# Fitting a minibinder to a phosphopantetheine attachment protein

How can a binder cover exposed hydrophobic side chains when acidic groups, which are costly to take out of water, lie right beside them? That is the problem posed by this site on a phosphopantetheine attachment protein from Paenibacillus. All structures and outcomes here are computed, so however reasonable an effect on binding seems, it has not been measured.

Target sequence: MKTVTVEQRMIRLLSSEGCGVLPQSEIGRDSKLFDLGFDSLRYMELIVLLEEELGIEVPDGMLEIDSNTTVSELVRVVSRREP

Starting binder: SRPKRLAARTKIVIRAILSEVDVAEEPRAKMYTVLRIADEVLDKRPEDVTRGDLERVYEHFSDLVDSYKAHMPNEEIAVDVMTRLLNMVRDELN

Folding the sequences together gives this model.
Amino acid sequence: MKTVTVEQRMIRLLSSEGCGVLPQSEIGRDSKLFDLGFDSLRYMELIVLLEEELGIEVPDGMLEIDSNTTVSELVRVVSRREP
Amino acid sequence: SRPKRLAARTKIVIRAILSEVDVAEEPRAKMYTVLRIADEVLDKRPEDVTRGDLERVYEHFSDLVDSYKAHMPNEEIAVDVMTRLLNMVRDELN
């Protein structure tokens, strides 16, 4: 059984295997969610899936998409929320 | 509180759909109804929120989802997000 990192889980959720439109191979840690094709609605789908999969609560300040939000920023926020 | 978090999530999801989708008149009117009901919950202190408040959210949100599916069947992302959130509201009531 392989340990799946928070980053790997995030990239899968951001991809076409999750709620995004691009394959995992086109998603980098510096990618902006806006450039990956996320809008407010896809972002909320991501948040719901993320909270379900990881059992965390995303902070209220992160519930609306920012045009500059990157993959690495989301990983950092989520990692701080895990005990 | 969890009921207030669910009301806040409901409000944000509905606003996201309204900003991204040209919603048909009937489900759009129901969206504004659910927004008002969610705001009523959010205006209360956590200790003042009742099970009845969350039941009211569930009933109107469920009615919205049914109307949305009937009028907007091809908006799959919006249907999915609302359905998942509605199920979370239902689970909180159980």

The binder, 94 residues long, meets the target with helices 1 and 4. Each step alters the best design so far, called the incumbent, and is judged against it.

## 1. R5S

Problem: What happens when R5S puts a small polar residue near the start of binder helix 1?

Solution: The predicted effect is positive, and R5S is kept. Arg5 lies against the target's Glu57 and forms a salt bridge with it, whereas Ser5 hydrogen bonds to the target's Asp60. The binder's Val81 also gains contact with the target's Leu41. Even on an acidic surface, a salt bridge can evidently be worth giving up.

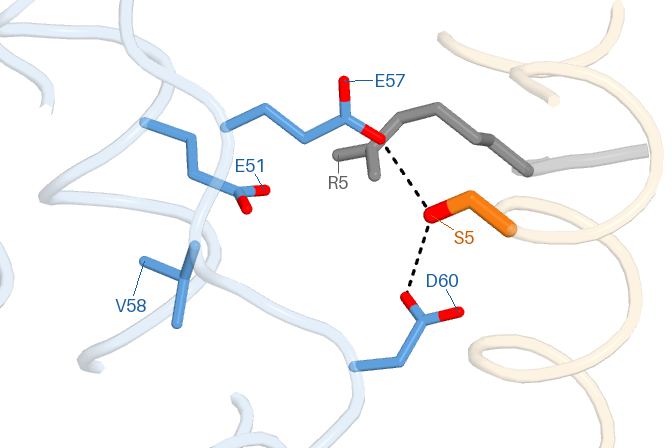
R5S, with the old side chain in gray, the new one in orange, and target residues Glu51, Glu57, Val58 and Asp60 in blue. In every panel, a dashed line is a polar contact in that particular model; the text counts only contacts that most of the models share.

## 2. R9Y

Problem: One turn along helix 1, R9Y exchanges a charge for an aromatic ring. How does the design fare?

Solution: The change has a negative predicted effect, so Arg9 stays. Arginine forms a salt bridge with the target's Glu51, hydrogen bonds to the backbone of Val58 and touches Leu63. Tyrosine rests against the target's Ile47 and Leu63 but loses those polar links. A bulky ring probably suits this partly polar spot poorly.

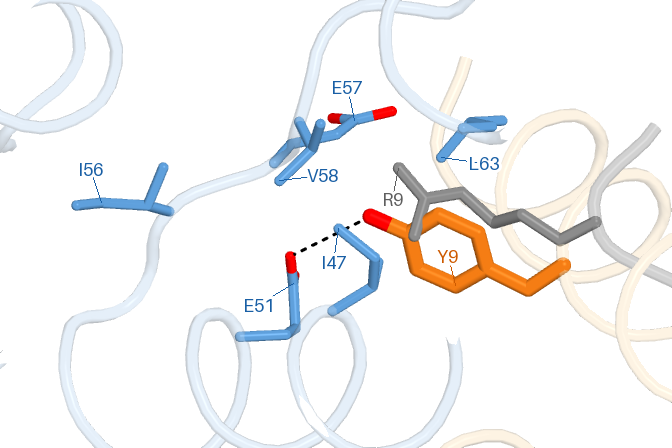
R9Y beside target residues including Ile47, Glu51, Val58 and Leu63.

## 3. E20W

Problem: E20W replaces an acid late in helix 1 with tryptophan. Which way does the prediction move?

Solution: The predicted effect is negative, and the incumbent stands. Glu20 sits against the target's Asp39, an apparently awkward pairing of like charges. Trp20 removes that repulsion, still touches Asp39 and hydrogen bonds to the target's Ser40, while the binder's Val81 loses contact with Leu41. These contacts do not readily explain the result.

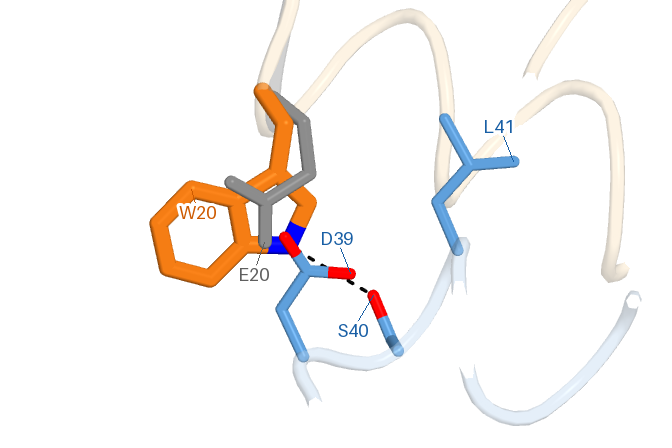
E20W with target residues Asp39, Ser40 and Leu41.

## 4. I12A

Problem: What follows when I12A trims a side chain in the middle of helix 1 to a methyl group?

Solution: A large positive effect is predicted, and I12A joins the incumbent. Ile12 contacts the target's Met44, Leu63 and Glu64, and alanine still reaches Met44 and Leu63. Elsewhere, the binder's Arg9 gains a salt bridge to Asp60, and its Ser19 and Glu20 gain hydrogen bonds to the target's Ser40. The link from Ser5 to Asp60 disappears, as does packing of the binder's Ile17 and Val81 against Leu41. The smaller residue may let the helix settle into a better position.

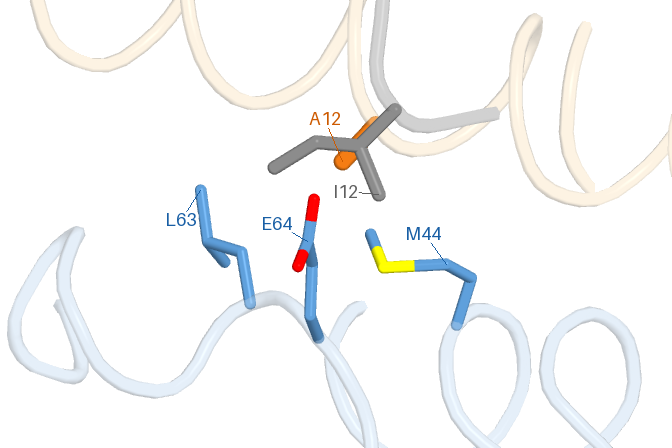
I12A facing target residues Met44, Leu63 and Glu64.

## 5. A78Q

Problem: In helix 4, A78Q introduces a longer, polar side chain. What is the result?

Solution: This step is negative in the prediction and is dropped. Ala78 only grazes the target's Leu41. Gln78 makes fuller contact, but the binder's Ser19 and Glu20 lose their hydrogen bonds to the target's Ser40. Added bulk here may nudge helix 1 away from its partner.

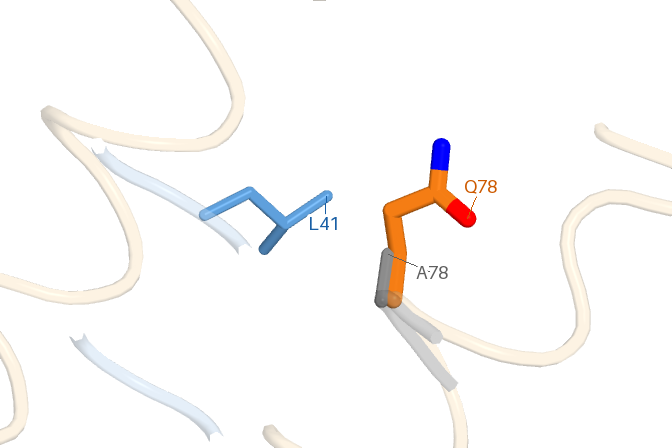
A78Q next to the target's Leu41.

## 6. M82L

Problem: How does the design respond to M82L, a swap between hydrophobic residues in helix 4?

Solution: The predicted effect is neutral, so Met82 remains. Neither side chain makes a lasting contact with the target, which probably explains the indifference.

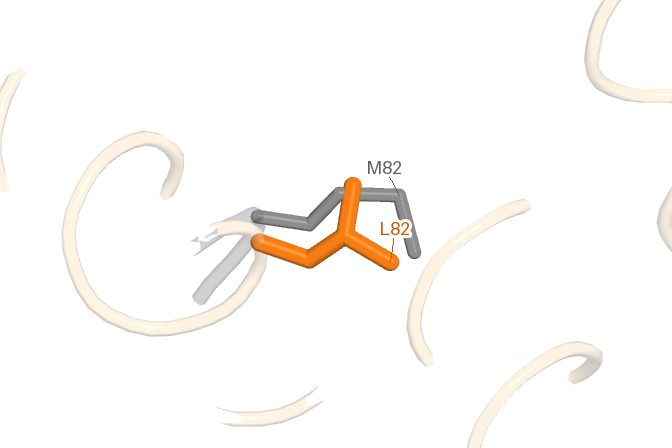
M82L, with no target residue near enough to be drawn.

## 7. R15A

Problem: R15A removes a positive charge from helix 1. What does that do?

Solution: The prediction hardly moves, and the incumbent keeps Arg15. Its salt bridge to the target's Glu64 vanishes with alanine, as does the hydrogen bond from the binder's Glu20 to the Ser40 backbone. Surface salt bridges often add little because water already solvates the separate charges well, and that may apply here.

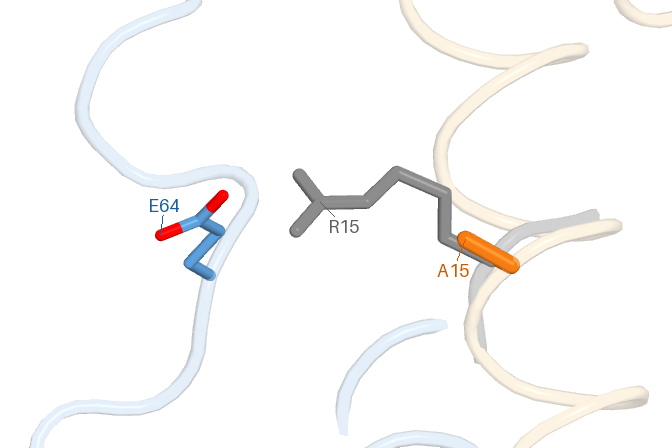
R15A and the target's Glu64.

## 8. A8K

Problem: A8K adds a positive charge to helix 1. How does it compare with the incumbent?

Solution: No appreciable effect is predicted, and the change is not kept. Ala8 brushes the target's Asp60 and Leu63. Lys8 lies along Asp60 and forms a salt bridge, but the binder's Ala12 loses contact with Leu63. The gain and loss may cancel.

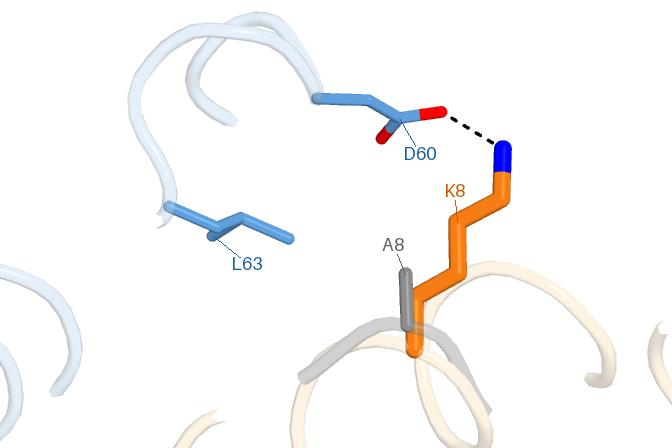
A8K near target residues Asp60 and Leu63.

## 9. R9W, V81K and M88Y

Problem: What happens when R9W in helix 1 is combined with V81K and M88Y in helix 4?

Solution: The predicted effect is strongly negative, and all three are discarded. The binder adopts a different pose. Arg9's polar links to the target's Glu51, Asp60 and Val58 are gone, and Trp9 lies instead on Met44, Glu45 and Val48. Binder position 81 trades packing against Glu45 for a glancing contact with Leu41, and position 88 moves from the target's Glu52 to Val48. Step 2 makes the ring at position 9 a suspect, but no single change can be blamed.

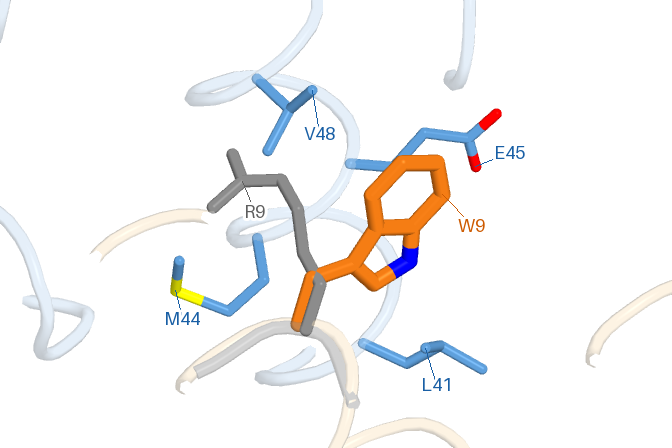
R9W, with the old binder laid onto the new pose, beside target residues Leu41, Met44, Glu45 and Val48.

## 10. V21Y

Problem: V21Y places an aromatic ring in the loop after helix 1. What is its effect?

Solution: The predicted effect is negative, leaving Val21 in place. Valine scarcely reaches the target's Leu41, while in the variant both Tyr21 and the binder's Ile17 rest against it. However, the binder's Ser19 and Glu20 lose their hydrogen bonds to Ser40. As in step 5, extra bulk at Leu41 seems to cost more than it returns.

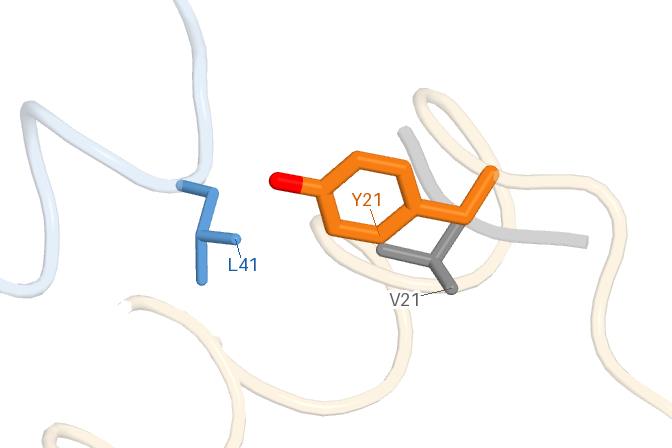
V21Y beside the target's Leu41.

## 11. R9N

Problem: How does a short, uncharged amide perform in helix 1, with R9N?

Solution: It comes out about even in the prediction, so Arg9 is retained. Asn9 gives up the salt bridges to the target's Glu51 and Asp60 and the bond to the Val58 backbone, yet hydrogen bonds to Glu51 and still touches Leu63. The binder may also compensate elsewhere: its Arg2 pairs with Glu51, its Ser5 meets Glu57 and its Ala16 meets Met44. Taken with the aromatic variants, this suggests that polar fit matters more here than charge.

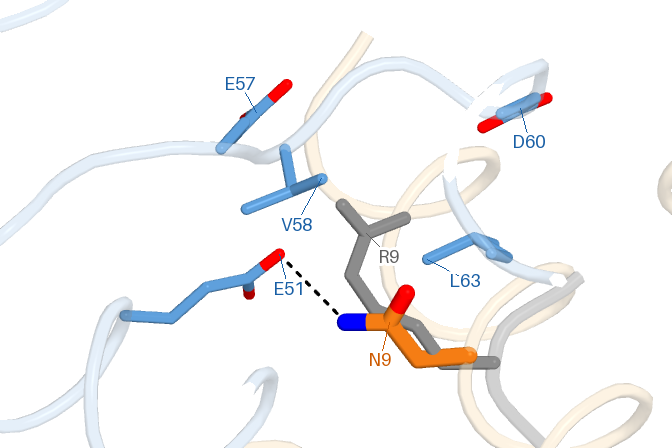
R9N among target residues Glu51, Glu57, Val58, Asp60 and Leu63.

## 12. V13L, V81T and M88Q

Problem: What happens when V13L in helix 1 is combined with V81T and M88Q in helix 4?

Solution: Together they have a positive predicted effect, and all three enter the incumbent. Leu13 covers the target's Met44, as valine does. Position 81 shifts from the target's Glu45 to Val48, and Gln88 hydrogen bonds to the target's Glu52 where methionine only touches it. The binder's Asp80 no longer sits near the like-charged Glu45, though Ser19 loses its bond to Ser40. A better match to the target's acids may be responsible, but the credit cannot be divided.

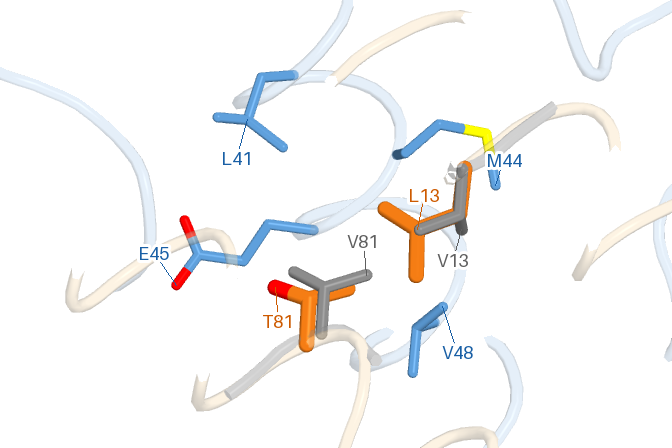
V81T and V13L with target residues Leu41, Met44, Glu45 and Val48.

## 13. A12L

Problem: A12L puts a larger hydrophobic residue in the middle of helix 1. How does it fare?

Solution: A negative effect is predicted, and Ala12 stays. Leucine keeps the contacts with the target's Met44 and Leu63 and extends to Glu64. The binder's Arg15 loses its salt bridge there, and Glu20 loses its bond to the Ser40 backbone. Those same losses are tolerated in step 7, so crowding is the likelier cause, especially as isoleucine also reaches Glu64 and also trails alanine.

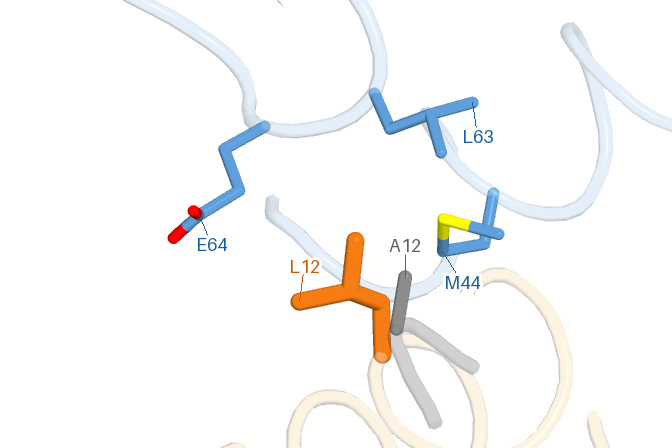
A12L facing target residues Met44, Leu63 and Glu64.

## 14. A29E

Problem: What does A29E, which adds an acid to helix 2, do to the design?

Solution: Its predicted effect is negligible, and it is not carried forward. Neither alanine nor glutamate holds a contact with the target, so the new charge is presumably too remote to matter.

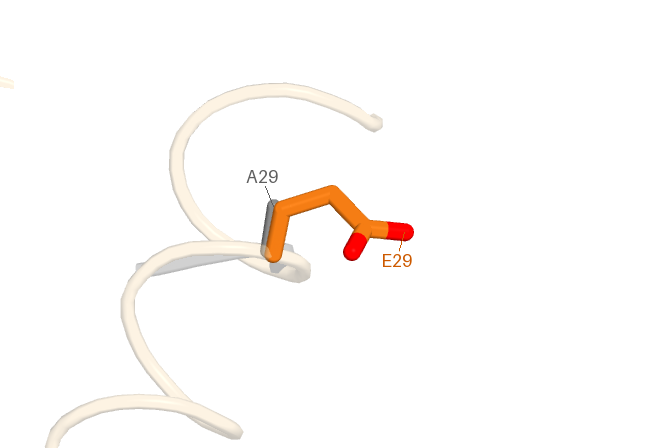
A29E, with no target residue close enough to appear.

## 15. I77T

Problem: I77T makes a helix 4 residue smaller and more polar. Which way does it go?

Solution: The predicted effect is neutral, and Ile77 remains. Isoleucine lies against the target's Leu41, Arg42 and Glu45. Threonine, similarly branched, keeps Leu41 and Glu45, suggesting that the Arg42 contact contributes little.

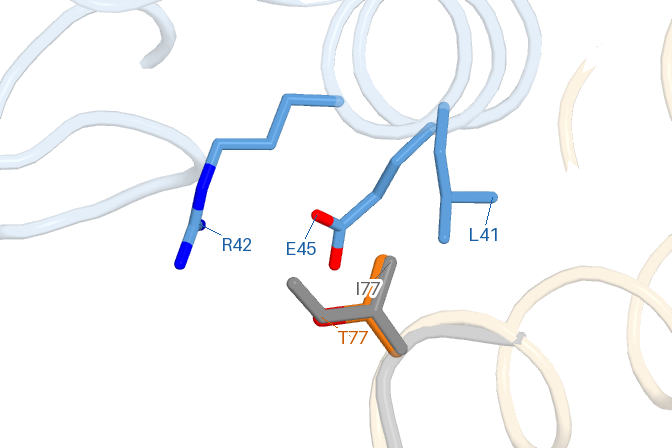
I77T with target residues Leu41, Arg42 and Glu45.

## 16. A16Y

Problem: In helix 1, A16Y replaces a methyl group with an aromatic side chain. What follows?

Solution: The prediction shows a large negative effect, and the incumbent is unchanged. Ala16 rests on the target's Ser40. Tyr16 also reaches Met44 and Leu63 and hydrogen bonds to the Leu63 backbone, but its neighbors are disturbed. The binder's Ala12 leaves Met44, Arg15 loses its salt bridge, and Glu20 trades a bond to Ser40 for one to the Leu41 backbone. The binder's Asp80 again approaches the target's Glu45. The ring probably wedges into a space too tight for it.

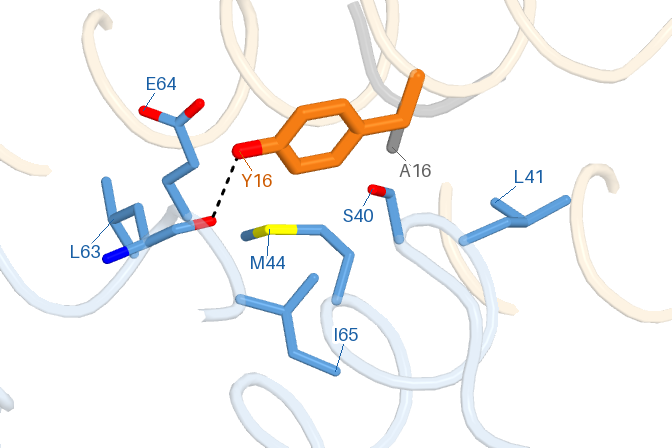
A16Y among target residues Ser40, Leu41, Met44, Leu63, Glu64 and Ile65.

## The resulting design

The best design overall is the incumbent from step 12. It carries R5S, I12A, V13L, V81T and M88Q, whose combined predicted effect relative to the start is strongly positive, and its interface is modelled with confidence.

Final binder: SRPKSLAARTKALIRAILSEVDVAEEPRAKMYTVLRIADEVLDKRPEDVTRGDLERVYEHFSDLVDSYKAHMPNEEIAVDTMTRLLNQVRDELN

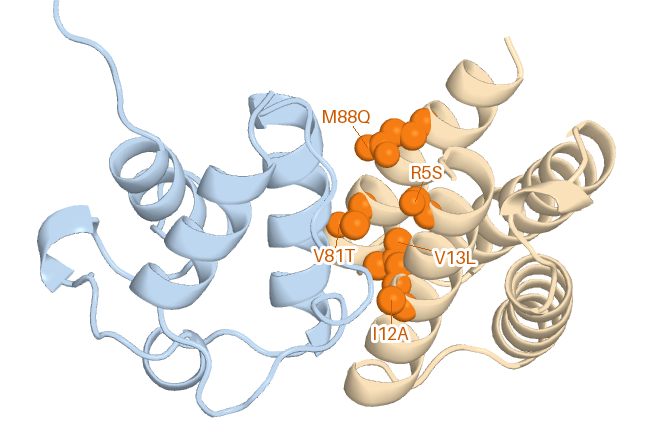
The whole final complex, with the target in pale blue, the binder in pale orange and side chains that differ from the start as orange spheres.

## What this target wants from a binder

The predictions favor a helix 1 that lies close against the target's Ser40, Met44 and Leu63, with alanine at binder positions 12 and 16 and an aliphatic residue at 13. Polar side chains flank this center. Position 9 suits a hydrogen bond donor for the target's Glu51, either arginine or asparagine, and serine is preferred to arginine at 5. Glu20 hydrogen bonds to the target's Ser40 despite the nearby Asp39.

On helix 4, either isoleucine or threonine at 77 covers the target's Leu41, while Arg84 lies across Val48 and Leu49 and pairs with Glu52. Thr81 and Gln88 complete this face, though they are favored only as a set with Leu13.

The predictions argue against bulk at binder positions 12 and 16, aromatic rings at 9 and 20, and larger residues at 21 or 78 that reach the target's Leu41 at the expense of bonds to Ser40. An extra salt bridge brings no assured gain in predicted binding, even against so acidic a site.